# Minibinder design against a Pseudomonadota peptidase

The target is a peptidase from Pseudomonadota, or possibly one domain of it.

Target sequence: MSACAGSEPFALQVIGNSMMPEFPDGCIVIIEPDGVIKDGSYVVADTDEEVLLRRARTDGNKWWLEALEPGHPDIPSPGPTSMRGLVIQRAGRRRKDRKYYL

Starting binder sequence: DNLTLEEIVAVAEKVIEEVLKEEPGVELKIVETEVEKDGESFTLTIVFRKLSDNTYAVIVNIWRNDEDGDDEMEMYTFTVKLKQ

Here is the predicted structure of the unmutated complex.
Amino acid sequence: MSACAGSEPFALQVIGNSMMPEFPDGCIVIIEPDGVIKDGSYVVADTDEEVLLRRARTDGNKWWLEALEPGHPDIPSPGPTSMRGLVIQRAGRRRKDRKYYL
Amino acid sequence: DNLTLEEIVAVAEKVIEEVLKEEPGVELKIVETEVEKDGESFTLTIVFRKLSDNTYAVIVNIWRNDEDGDDEMEMYTFTVKLKQ
């Protein structure tokens, strides 16, 4: 099973620059596995090749995953069942870098 | 002096109890609060999610409020079981 439904919230450290400027390399995100995912939500998602932090998009029929940094192709997605959860908080090194998405 | 784990858990328990007074059925919430110890102030963000009756998974992030250091954020993860 690729989805972690029913799991507790968890933290991940962002690696790389694909989600600049919103999620700089090294920042911490808090993920809620049971969060409601909508168009524009930030998510941790499984793909065929890897687990990625992305912006989930939908037109009502299809889902796909976008990076924020240019040069990363959109990835088709089966939708929220393939996603580990919703980003609900960014925690930065400095207090002023915190941001809530819930 | 930094907050101890015991102090952090106590703050989380209090915060969860206070939220439950207003939102008894809450499943998930983020609360920001400030704590003072020995003349120093800390900002805590507390994420809690209901696991079962009276049991919550908790993640706390902590910053010291005297600003601009490069490595101040601390994070604690634990489970809280309330006596209710």

All structures and binding outcomes described here are computed predictions, not measurements.

## 1. E32→K

Binder E32, on the first strand, forms a salt bridge with target R98 and a hydrogen bond with target Y100. The lysine variant is predicted to bind far worse than the starting design, which remains the current lead. No reliable binding mode emerges, probably because a positive charge now faces the arginine.

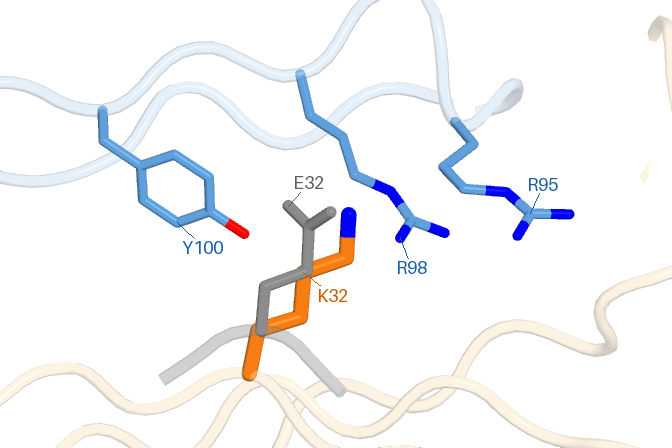
E32→K near target R95, R98 and Y100, with the old side chain in gray, the new one in orange and target residues in blue. These views use one predicted model apiece and draw its polar contacts as dashes; the text goes by what most predictions agree on, which may be fewer bonds.

## 2. N61→F

On the binder's third strand, N61 only grazes target I30, Q89 and A91. The calculation strongly disfavors phenylalanine here, and the variant has no dependable placement. The ring may be hard to accommodate in this version of the binder.

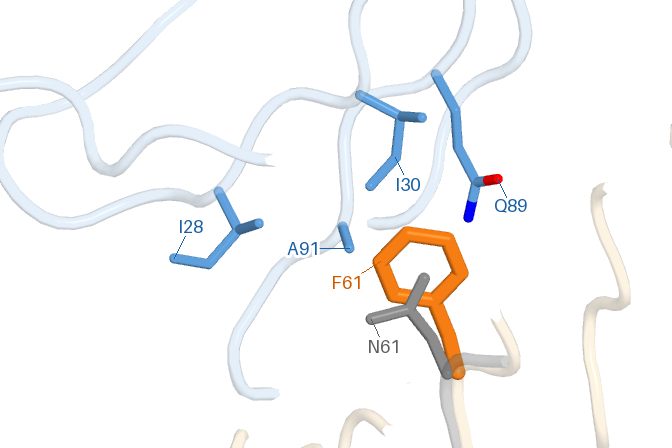
N61→F laid onto the earlier design's pose, with target I28, I30, Q89 and A91.

## 3. I62→A

Binder I62, also on the third strand, has no lasting contact with the target. With alanine, predicted binding is stronger, and this variant becomes the current lead. A62 makes no steady contact either, so the contacts do not explain the gain. An indirect effect through the binder's fold is possible.

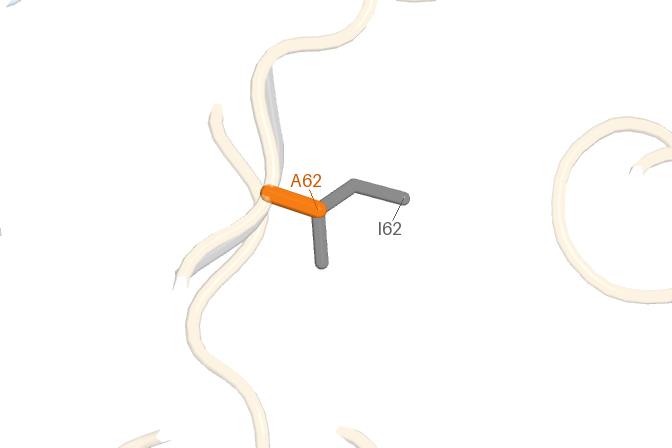
I62→A, with no target residue close enough to be drawn.

## 4. R49→Y

From the second strand, binder R49 forms salt bridges with target E32 and D34, lies against P9 and hydrogen-bonds to the S7 backbone. Tyrosine is computed to be highly unfavorable, leaving no credible complex. A neutral ring presumably cannot replace arginine's pairing with this acidic patch.

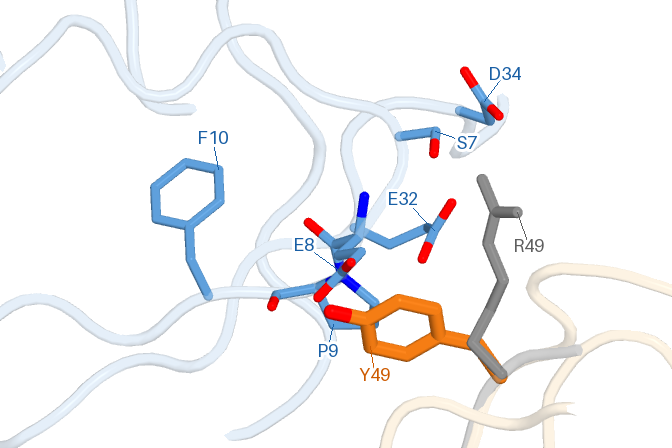
R49→Y laid onto the earlier design's pose, with target S7, E8, P9, F10, E32 and D34.

## 5. W63→D

Binder W63, on the third strand, nestles against target A91, R94, R95 and R98 and hydrogen-bonds to the backbone of G92, R93 and R94. Predicted binding is much weaker with aspartate, and the binder's position becomes uncertain. Although an acid might seem suited to these arginines, the site appears to need tryptophan's broad surface and backbone bonding.

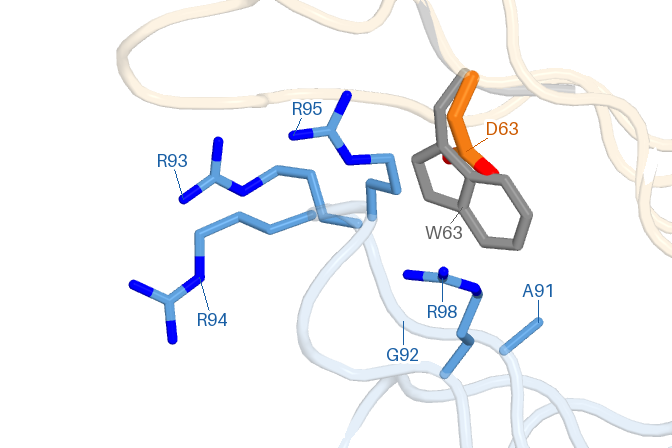
W63→D laid onto the earlier design's pose, with target A91, G92, R93, R94, R95 and R98.

## 6. I30→M

Binder I30, on the first strand, rests against target I88, Y100 and L102. The methionine variant is predicted to bind much worse and yields no trustworthy pose. Both residues are hydrophobic, so shape is the likely issue: branched isoleucine favors strands and may fit better than a long, flexible chain.

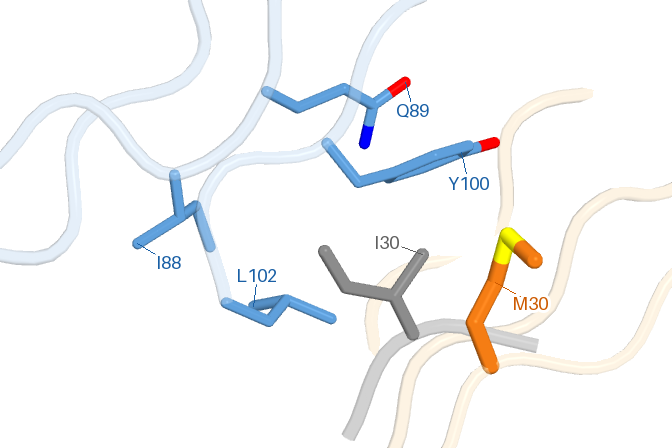
I30→M beside target I88, Q89, Y100 and L102.

## 7. M73→E

From a loop, binder M73 touches target I28 and R93. Glutamate is heavily disfavored by the calculation, with no well-defined complex. Placing a charge against I28 probably costs more than any attraction to R93 returns.

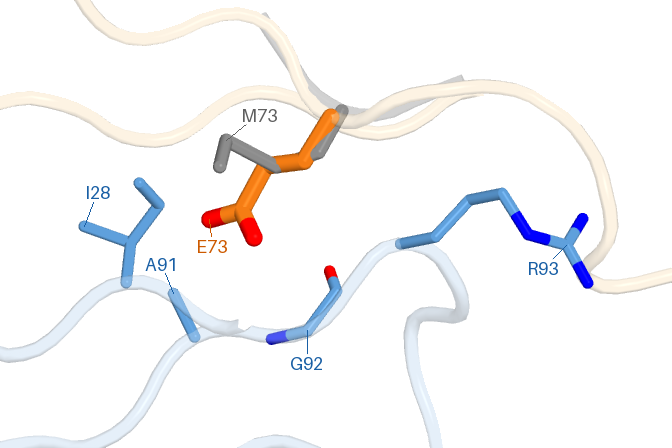
M73→E laid onto the earlier design's pose, with target I28, A91, G92 and R93.

## 8. D70→Y

In the current lead, binder loop residue D70 forms a salt bridge with target R93. Predicted binding is about the same with tyrosine, and the mutation is not kept. Y70 merely brushes R93, which suggests that this salt bridge contributes little.

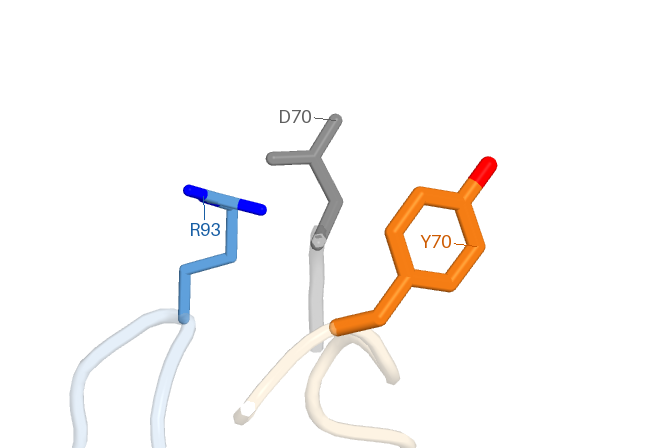
D70→Y beside target R93.

## 9. E32→N

This mutation puts a neutral amide at binder E32, the partner of target R98 and Y100. It is computed to be very unfavorable, and no convincing pose results. Asparagine is shorter and cannot form the salt bridge. Taken with the lysine variant, this suggests that avoiding repulsion is not enough and that glutamate's charge, reach or both are needed.

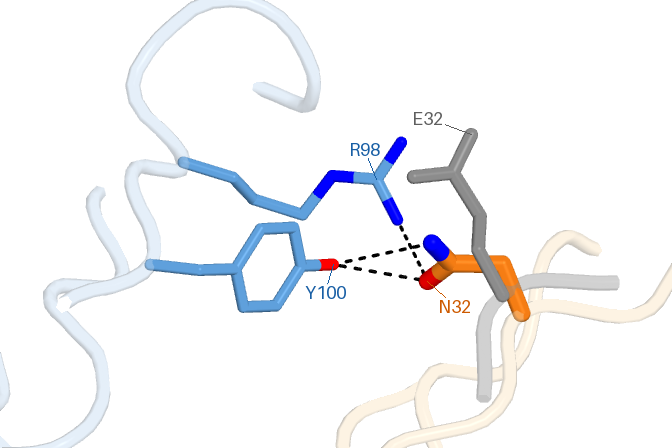
E32→N near target R98 and Y100.

## 10. L28→Q

Binder L28, on the first strand, sits against target E32, I88 and L102. Glutamine makes predicted binding far weaker.

The binder shifts, and Q28 retains only L102. Binder I30 loses target I88, while binder E32 leaves target R98 and Y100 for a salt bridge with R95. New contacts from binder V47 to target Y100 and binder N61 to target Q89 do not compensate. Leucine's nonpolar surface probably helps hold the first strand in place.

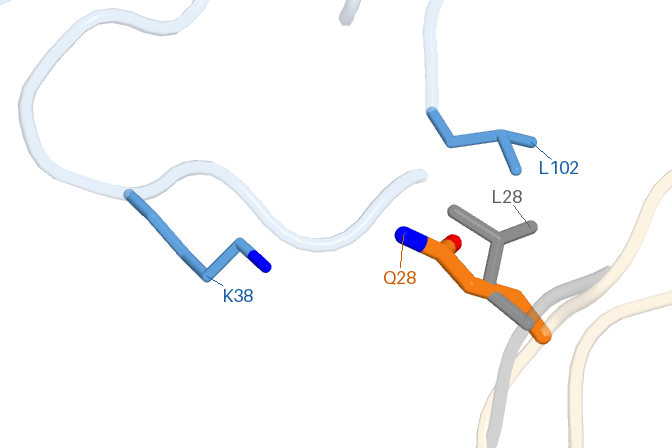
L28→Q with the old binder laid onto the new pose, showing target K38 and L102.

## 11. T45→I

On the second strand, binder T45 hydrogen-bonds to target Q89 and contacts Y100. The calculation strongly disfavors isoleucine.

I45 touches target R98 and Y100 but cannot hydrogen-bond to Q89, which pairs with binder N61 instead. Binder V47 also loses target I30, and binder M73 loses target R93. The missing hydroxyl, the added bulk or both may be responsible.

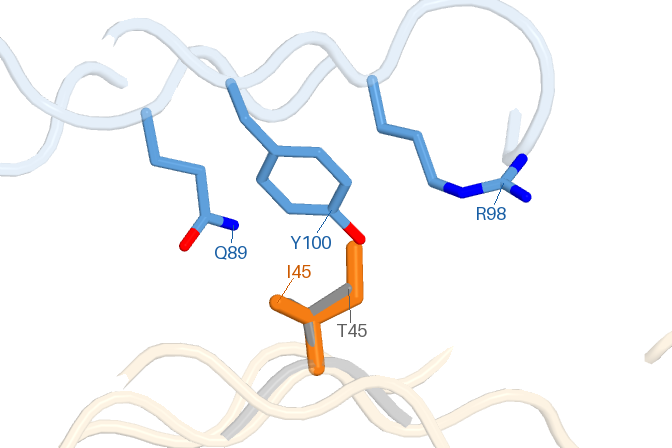
T45→I beside target Q89, R98 and Y100.

## 12. T45→S

Serine removes a methyl group from binder T45, the residue facing target Q89 and Y100. This variant is predicted to bind better and becomes the current lead, carrying I62→A with it.

S45 preserves both the Q89 hydrogen bond and the Y100 contact. Binder E32 now also lies closely against target R98 and Y100, and binder M75 reaches target I28, though binder V47 loses its firm contact with target I30. Alongside the isoleucine result, this suggests that a small hydroxyl side chain satisfies Q89 while letting its neighbors settle.

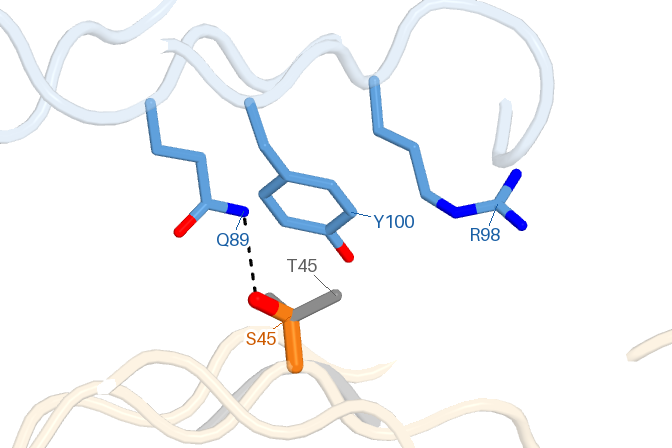
T45→S beside target Q89, R98 and Y100.

## 13. N61→F

Phenylalanine again replaces binder N61, which lightly touches target I30, Q89 and A91, this time in a lead containing A62 and S45. Predicted binding is essentially unchanged, and the lead keeps asparagine.

F61 fits against target I28, I30, Q89 and A91, and binder T43 gains a hydrogen bond to target R95. However, binder N65 no longer lies against R95, and binder M75 loses target I28, so gains and losses may cancel. The contrast with variant 2 shows that background matters, though neither intervening mutation can be singled out as the cause.

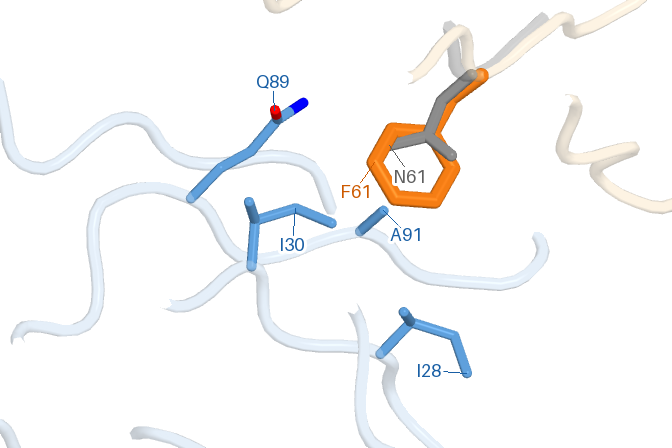
N61→F beside target I28, I30, Q89 and A91.

## 14. V47→T

Binder V47, on the second strand, now only skims target I30, I88 and Q89. Predicted binding is weaker with threonine, so valine stays. T47 gains a hydrogen bond to target Q89, while binder M75 loses target I28. Burying a hydroxyl near the target's isoleucines may cost more than the new bond provides.

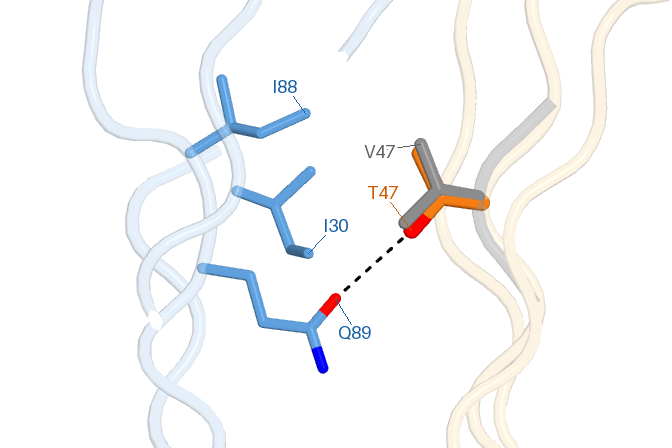
V47→T beside target I30, I88 and Q89.

## 15. T79→R

Binder T79, on the fourth strand, has no persistent target contact. The calculation rates arginine about equally, and the lead is unchanged. R79 forms a salt bridge with target E8, but binder L28 loses target I88. A probably exposed charge pair at the edge of the interface seems to add little.

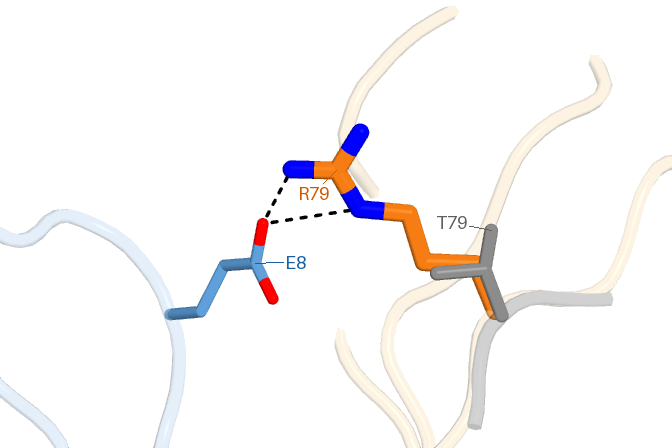
T79→R beside target E8.

## 16. L28→E

Glutamate replaces binder L28, which contacts target E32, I88 and L102. The variant is predicted to bind far worse and has no reliable pose. As with glutamine, a polar group probably suits I88 and L102 poorly, and this one may also repel target E32.

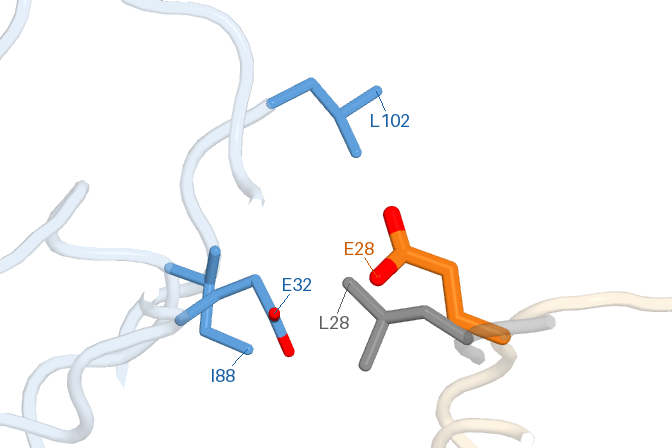
L28→E near target E32, I88 and L102.

## The resulting design and what the target favors

The best design overall is variant 12, carrying I62→A and T45→S. It is predicted to bind better than the starting design, with a confidently modelled interface.

Final binder sequence: DNLTLEEIVAVAEKVIEEVLKEEPGVELKIVETEVEKDGESFTLSIVFRKLSDNTYAVIVNAWRNDEDGDDEMEMYTFTVKLKQ

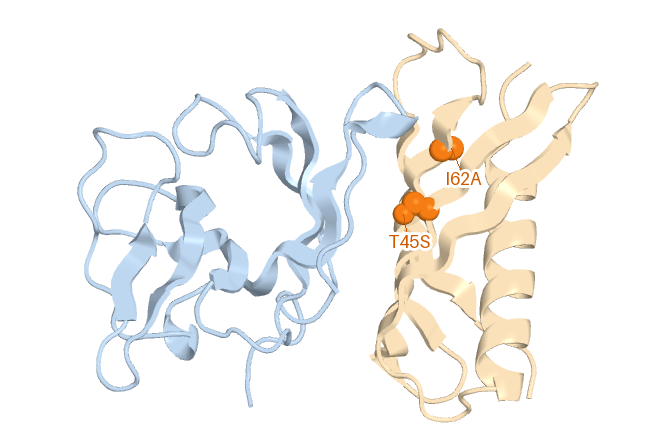
The whole final complex, with the target in pale blue, the binder in pale orange and side chains that differ from the start as orange spheres.

The predictions favor hydrophobic side chains at binder L28 and I30 against target I88 and L102, and at binder M73 against target I28. They favor tryptophan at binder 63, along the target segment from A91 to R95. The important charges appear to be binder E32, facing target R98 and Y100, and binder R49, facing target E32 and D34. Binder 45 does best with serine's small hydroxyl toward target Q89, and alanine is preferred to isoleucine at binder 62 for reasons the contacts leave open.

Binder I59 and M75 also supply nonpolar contacts, around target P9 to A11, and binder T43 and N65 meet target R95, but these positions are untested.

The calculations argue against polar residues at binder 28, 47 and 73, methionine at 30, a larger nonpolar residue at 45, and giving up the charges at 32 and 49 or the ring at 63. Salt bridges from binder 70 and 79 make little predicted difference, and phenylalanine at binder 61 is at best neutral.